The starting design is a 63-residue minibinder that lays its beta strands against a Shewanella protein of the Tir chaperone (CesT) family.

Target: MDVSLKINSILQNFGDSIGLTDLALKDNSVSLSFDDKLVVRIIYQAENELLIFEAQITECANLDDAILRSLLAFNYHWSEHRLVFGLNLEEQQLCLYQHIDVETLDLAQFETILAEQVAQAERWAELLNIEDLEPEAELERHHLTNISGIKV

Starting design: MERFRFLRAREDGEDRYYLVPADQVTRWWRVADGNYIEFYFEVRADDGRIVRLRSPRRRVEEV

Co-folded model of the target and the binder:
């Protein structure tokens, strides 16, 4: 079976349920916007048969040394949480990445990974995009960047 | 010990969303309403109870 046909079947099933007709890969990728704010690009990497999720978090200009150090500390635990921060320098964006083997992928796993990707990306974007924060949220962000955990 | 993989969730009737460790989720399902998406999922609490939760409702568009 063609692996891209499997991915397109998953995308179409997901899209049909939410009014995105004919959702499919175009040039091995497709991008989704959540609430006109968060963009997630879904990329098929054929040579390794991986589906890669790339969520845009914030502009590189918003990153200082302390933030970068915290992001590297987060990445250190990548095998536990499956997530990696990276700099997409062509777009000048901090992005959050994860991937999954297409061989074992089904619609339920796709939706779970997407939901997790969106939740993580939204929280980090809130913490790092100072211009989008209310005063109380700004104070919360400051405390969280100085702490190793996340609190509700 | 805090977890790095989480979902944003609330119970019905609550205003506030909180972070739920993703590995506590035992069941998922999607609810769609036009081009909006909302996930429902069940979480096993530390005392063994099954709690039903819902994600924020988000509008999704292809870009």
């Amino acid at each position: 079976m063609d692996v891209s046909l499997k991915i397109n079947s998953i995308l179409q099933n997901f899209g049909d349920s939410i009014g995105l007709t004919d959702l499919a890969l175009k040039d091995n990728s497709v991008s989704l916007s959540f609430d006109d704010k968060l963009v997630v690009r879904i990329i098929y990497q054929a040579e390794n048969e991986l589906l890669i999720f790339e969520a845009q978090i914030t502009e590189c200009a918003n990153l200082d040394d302390a933030i970068l150090r915290s992001l590297l500390a987060f990445n250190y635990h990548w095998s536990e949480h499956r997530l990696v921060f990276g700099l997409n320098l062509e777009e000048q964006q901090l992005c959050l990445y994860q991937h999954i083997d297409v061989e074992t992928l089904d619609l339920a796993q796709f939706e779970t990974i997407l939901a997790e990707q969106v939740a993580q990306a939204e929280r980090w974007a809130e913490l790092l995009n100072i211009e989008d924060l209310e005063p109380e949220a700004e104070l919360e962000r400051h405390h969280l960047t100085n702490i190793s955990g996340i609190k509700v | 010990m805090e977890r790095f993989r989480f979902l944003r969730a609330r119970e019905d009737g609550e205003d506030r969303y909180y972070l739920v460790p993703a590995d506590q989720v035992t069941r998922w399902w999607r609810v769609a309403d036009g081009n909006y998406i909302e996930f429902y999922f069940e979480v096993r609490a530390d005392d063994g109870r099954i709690v039903r939760l819902r994600s924020p409702r988000r509008r999704v568009e292809e870009v």

The binder's last strand runs alongside target residues S31 to D35, joined by backbone hydrogen bonds. Nearby, binder W28, I37 and F39 rest on the target helices carrying F14, I18 and A115, while binder R30 and R58 form salt bridges with target E111 and E122. All structures and binding outcomes here are computed predictions, untested by experiment. Every mutation is in the binder, and each variant is made from the running best, initially this design.

Problem: Binder Y36 only grazes target I18. What does Y36M do?

Solution: The variant ranks worse and cannot be placed reliably on the target. With so little direct contact at stake, the ring may matter mainly for supporting the binder's own sheet.

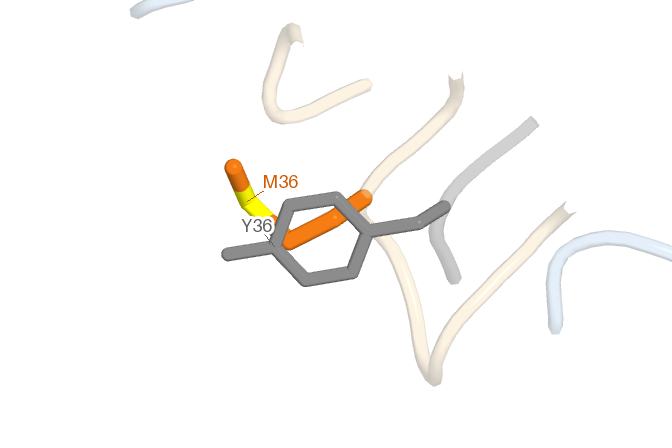
Y36M, with the old side chain gray and the new one orange; target residues, blue in these close-ups, are too distant to appear here. Each close-up shows one of several predicted models, with close polar atoms joined by dashes; the text follows the consensus of the predictions, so the two can differ.

Problem: Binder R30 touches target F14, S17 and E111, R59 pairs with target D35 and D36, and V60 nestles among target I18, L32 and F34. How do R30H, R59Y and V60M fare together?

Solution: Predicted binding is reduced, and no dependable pose emerges. Removing salt-bridging arginines could be responsible, as could crowding the valine's site, but the effects cannot be separated.

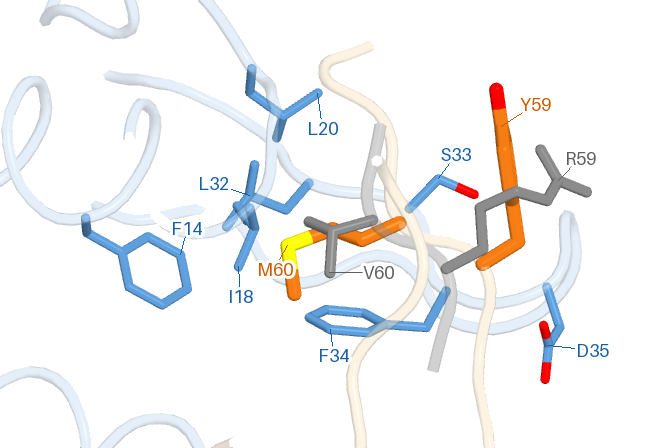
V60M and R59Y near target I18, L32, F34 and D35.

Problem: Binder W28 lies against target T112 and A115. What happens with the smaller ring of W28F?

Solution: This is a better predicted binder and becomes the running best. F28 keeps both contacts and adds target E111, suggesting that a single ring fits this helix face more neatly.

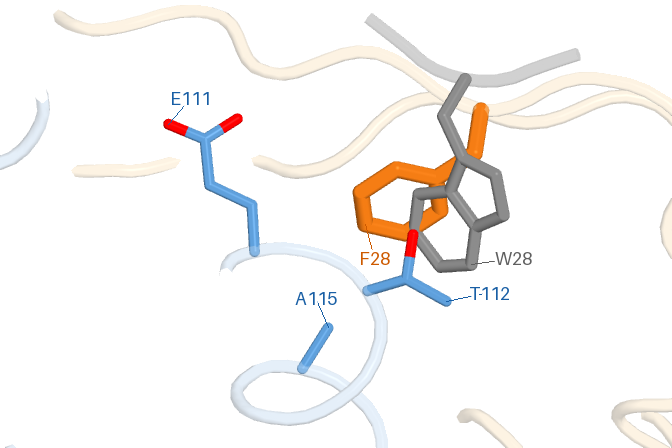
W28F beside target E111, T112 and A115.

Problem: Binder R8 forms salt bridges with target E122 and E126, while binder E62 touches target L23 and V30 and pairs with K26. What follows from R8E and E62M?

Solution: The pair ranks worse. E8 puts a negative charge near target E122, and M62 retains only L23. Although binder A32 gains contact with target I18, repulsion and lost salt bridges probably outweigh it.

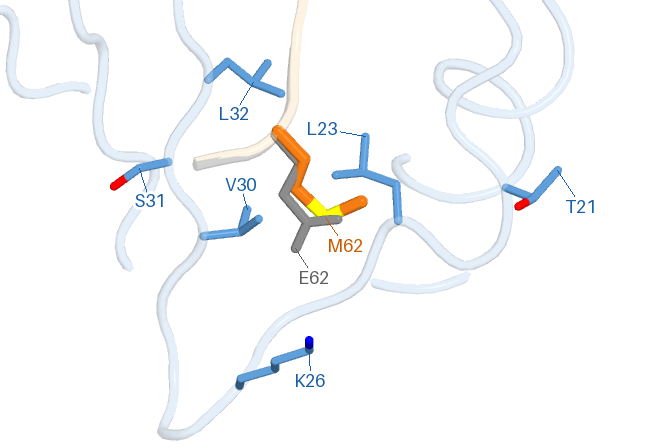
E62M with target L23, K26 and V30.

Problem: Binder L19 contacts target R123 and V152, and E62 still meets target L23, K26 and V30. What about L19N with E62I?

Solution: Predicted binding is reduced. N19 merely brushes target R123, while I62 reaches target L20 and L23. Binder R8 also loses its bridge to target E122. Both hydrophobic replacements for E62 give up K26 and V30, a plausible shared cost, though neither is tested alone.

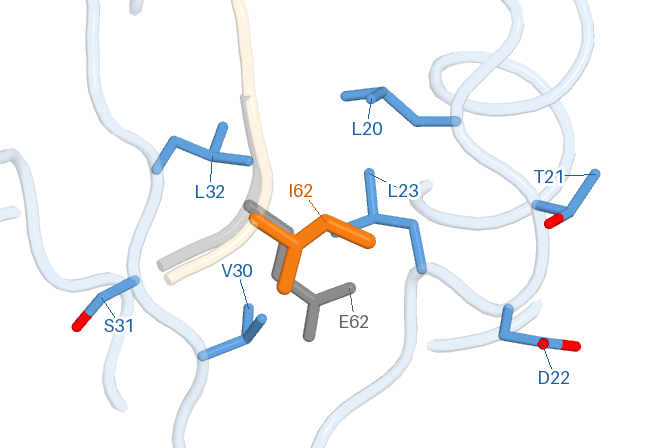
E62I among target L20, L23 and V30.

Problem: Binder Q24 sits in a loop with no lasting target contact. Does Q24H matter?

Solution: Predicted binding is essentially unchanged, so Q24 stays. The histidine finds no steady partner either, which likely explains the indifference.

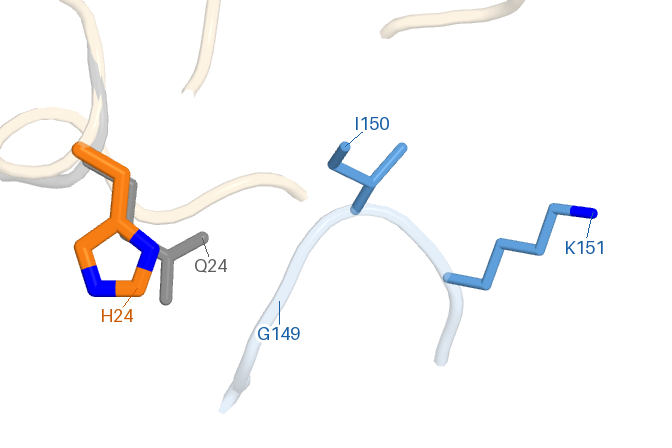
Q24H near target G149, I150 and K151.

Problem: Binder E61 and V63 make backbone hydrogen bonds with target S33 and S31, with E61 close to the like-charged target D36. What if E61S and V63A accompany L19N, which replaces the leucine touching target R123 and V152?

Solution: Predicted binding is improved, and all three mutations carry forward. The backbone bonds survive, and N19 hydrogen bonds to target E140. Binder N35 gains a hydrogen bond to the backbone of target I18, though binder R8 loses its salt bridges. Relieving repulsion at D36 may help, but no single mutation can claim the gain.

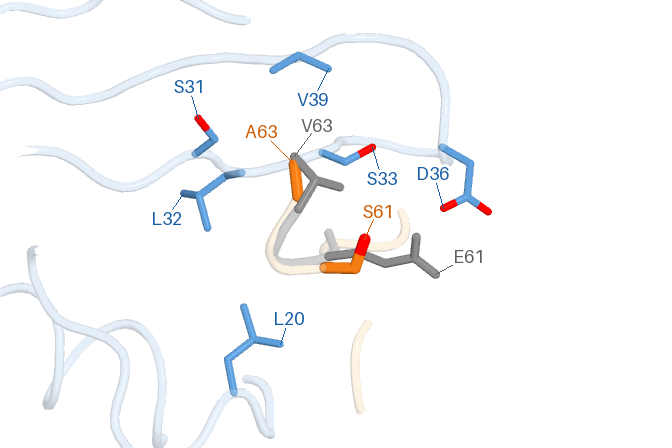
V63A and E61S along target S31, S33 and D36.

Problem: Binder M1, at the start of the chain, has no regular partner on the target. What does M1H bring?

Solution: It ranks better and is kept. H1 has no regular partner either, but the pose shifts: binder R8 regains its bridge to target E122, while binder F4 leaves target F74, H81 and Q120. The contacts do not explain why histidine has this effect.

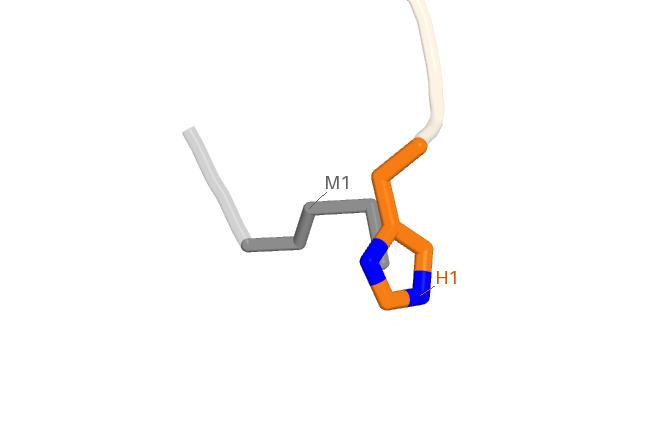
M1H, with the old binder overlaid on the new pose and no target residue near enough to draw.

Problem: Binder F39 rests on target A115. How does the branched, aliphatic side chain of F39I compare?

Solution: It makes a far poorer predicted binder. I39 touches both A115 and V118 on the target, but binder F6 rearranges, losing its packing against target A119 and Q120. The flat ring may help seat the sheet in a way isoleucine cannot.

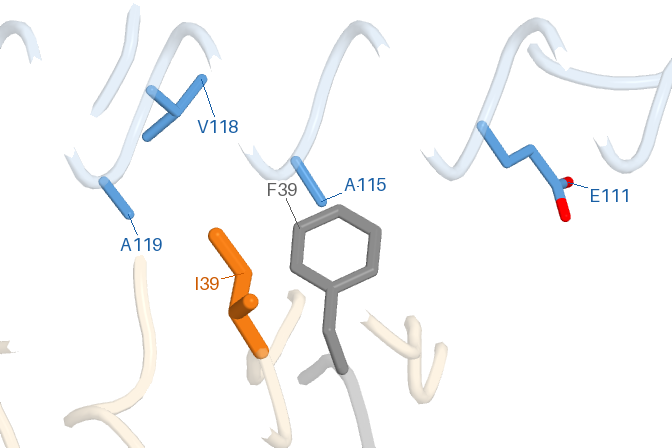
F39I facing target A115 and V118.

Problem: Binder A45 is a strand residue without persistent target contact. What is the effect of A45L?

Solution: Predicted binding is sharply reduced, and the binder's placement becomes uncertain. Leucine may be too bulky here, although no contacts are available to confirm that.

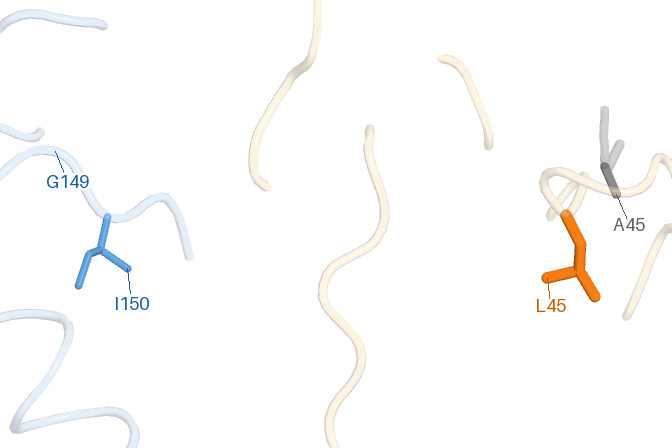
A45L near target G149 and I150.

Problem: Binder F28 covers target E111, T112 and A115. What does adding a hydroxyl through F28Y do?

Solution: The variant ranks worse. Y28 hydrogen bonds to the backbone of target E111 but loses A115. Of the three rings tried here, only phenylalanine touches all of these helix residues, so snug nonpolar contact seems to matter more than the added bond.

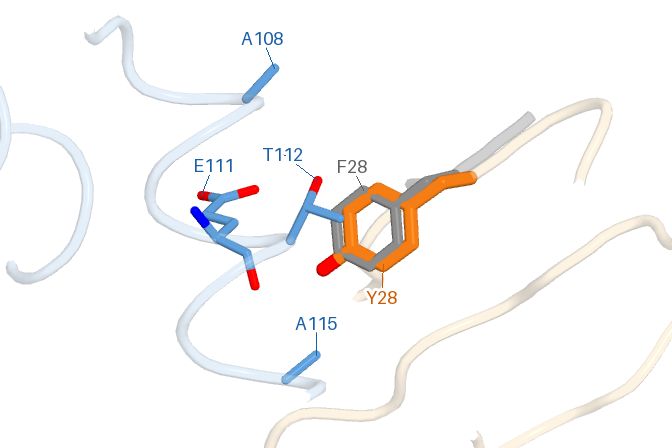
F28Y against target E111, T112 and A115.

Problem: Binder F41 skims target A115, and D46 skims target K151 and V152. Binder R58 lies across target F34, D35 and V118 and pairs with E122. How do F41Y, D46K and R58K perform?

Solution: Together they give a poorer predicted binder. Y41 still skims A115, K46 has no stable contact, and K58 keeps the arginine's partners while adding a salt bridge to target D35. However, the pose moves and binder R8 loses target E122, which may be the cost. Any of the three could contribute.

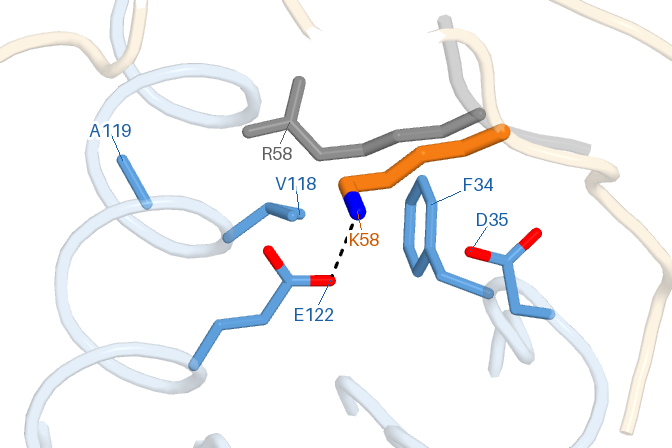
R58K among target F34, D35, V118 and E122.

Problem: Binder R58 offers both a long stem to target V118 and a charge to target E122. What happens with R58Q alone?

Solution: It ranks far worse. Q58 hydrogen bonds to target D35 and E122 but loses the salt bridge and V118, and binder R8 loses its bridge to target E126. This site appears to need both reach and positive charge.

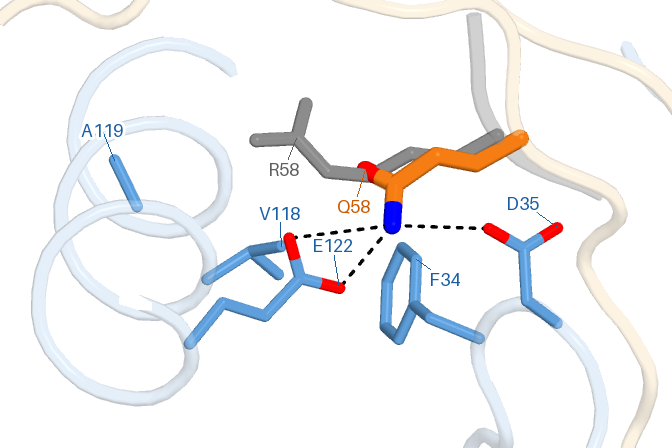
R58Q with target D35, V118 and E122.

Problem: Binder F4 shares a backbone hydrogen bond with target E80, F6 contacts target A119, Q120 and R123, and Y18 brushes target N146. What comes of F4M, F6L and Y18P?

Solution: Predicted binding is greatly reduced, leaving no trustworthy pose. Proline lacks the backbone hydrogen used in strand pairing and may disrupt the sheet, though losing the phenylalanines could also matter.

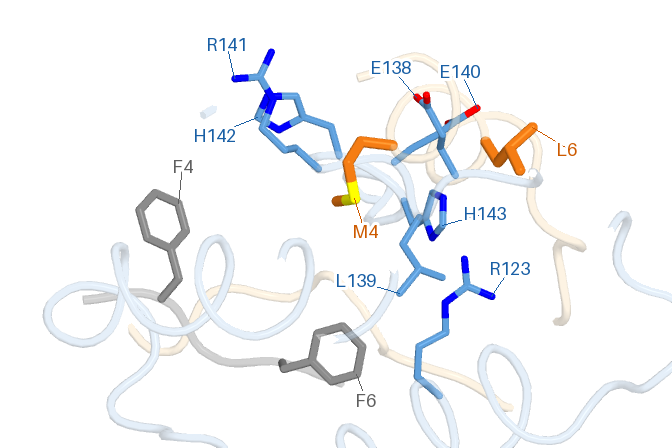
F6L and F4M overlaid on the earlier design's pose, with target R123 and E138 to H143.

Problem: Binder E2 is a loop residue that makes no consistent target contact. Does E2N change anything?

Solution: The variant ranks about the same and is not retained. N2 meets target R82, but this peripheral contact apparently adds little.

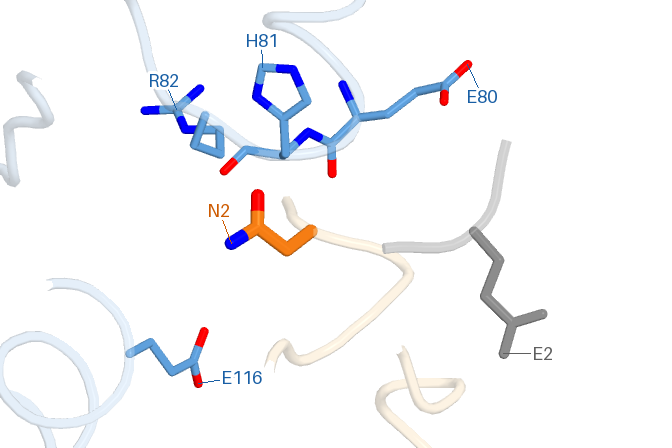
E2N near target E80, H81 and R82, with the old binder overlaid on the new pose.

Problem: Binder G34 sits in a loop, lightly touching target S17, I18 and G19. What does the extra methyl of G34A do?

Solution: The result is a far poorer predicted binder. A34 retains only a faint contact with target I18. That small change hardly explains the drop; perhaps the loop needs a backbone shape that glycine adopts more easily.

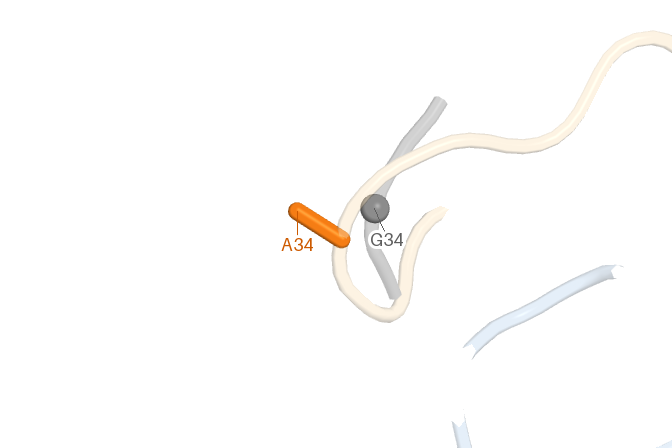
G34A, with no target residue close enough to be shown.

Problem: Binder Y18 makes only glancing contact with target N146. How does Y18H fare?

Solution: It ranks far worse. H18 has no steady partner, and the binder shifts, separating its F6 from target A119 and loosening its R8 against target E122. Tyrosine may help hold the binder's shape or orientation, which would also fit the variant containing Y18P.

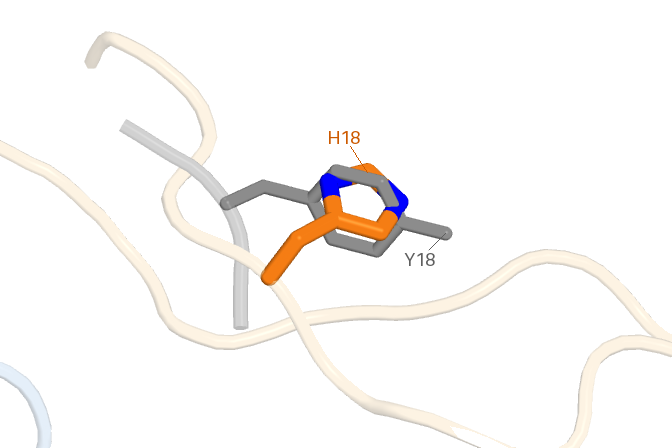
Y18H, with the old binder overlaid on the new pose and no target residue within drawing range.

Problem: Binder N35 hydrogen bonds to the backbone of target I18, while S61 and A63 pair with target S33 and S31. What results from N35Q, S61A and A63V?

Solution: Predicted binding is about unchanged, and the running best stands. Q35 loses the hydrogen bond, but A61 and V63 preserve the strand pairing. Those two positions probably tolerate such swaps because they work largely through the backbone.

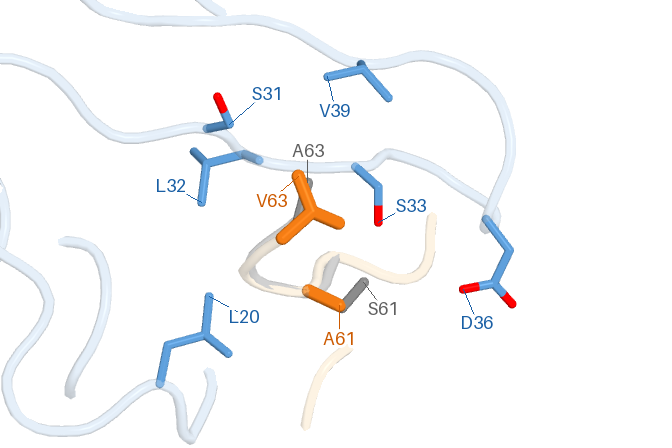
A63V and S61A alongside target S31, L32 and S33.

Problem: Binder A32 now only grazes target S17 and I18, as F41 does target A115. What do A32T and F41Y do together?

Solution: Predicted binding is improved, and both join the running best. T32 settles against target S17 and I18 and hydrogen bonds to the S17 backbone, while Y41 remains at the fringe of A115. Binder H1 also gains contact with target E80. Threonine's hydroxyl and methyl offer the more visible explanation, but neither mutation is tested alone.

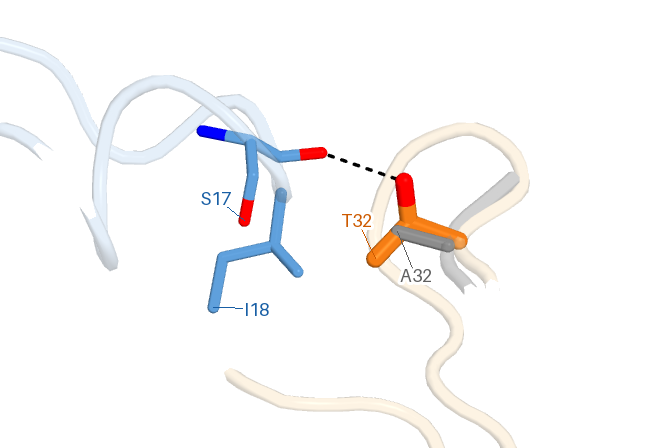
A32T beside target S17 and I18.

That variant is the overall best. It carries M1H, L19N, W28F, A32T, F41Y, E61S and V63A, ranks far better than the start, and has a confidently predicted interface.

Final design: HERFRFLRAREDGEDRYYNVPADQVTRFWRVTDGNYIEFYYEVRADDGRIVRLRSPRRRVSEA

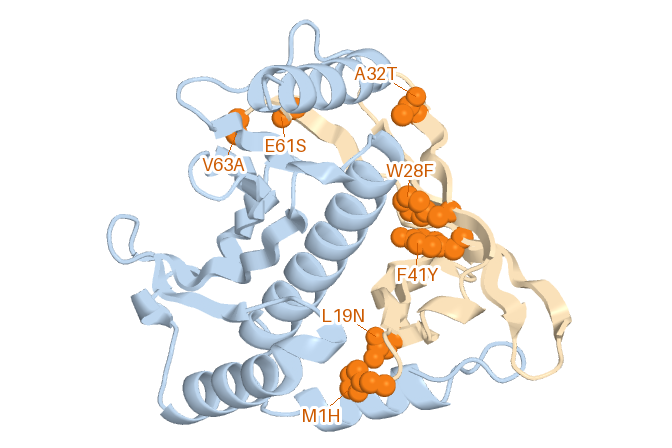
The final complex, with the target pale blue, the binder pale orange and side chains that differ from the start as orange spheres.

Against this target, the predictions favor a binder strand paired with target S31 to D35. Small, uncharged residues suit binder positions 61 and 63, while V60 fills the hydrophobic patch at target I18, L32 and F34. On the helix carrying target A115, they favor phenylalanine at binder positions 28 and 39, with F6 farther along. Around target S17 and I18, the best design combines nonpolar contact from binder I37 with hydrogen bonds from R30, T32 and N35.

The target's acidic E111, E122 and E126 are met by binder arginines 30, 58 and 8, with the clearest evidence for a long, positive side chain at 58. The predictions argue against neutralizing that position and, less directly, against an acid at binder position 8 or a hydrophobic replacement for E62. They also favor keeping binder Y18, G34, Y36 and A45: each had little or no target contact when mutated, yet replacing it reduces predicted binding.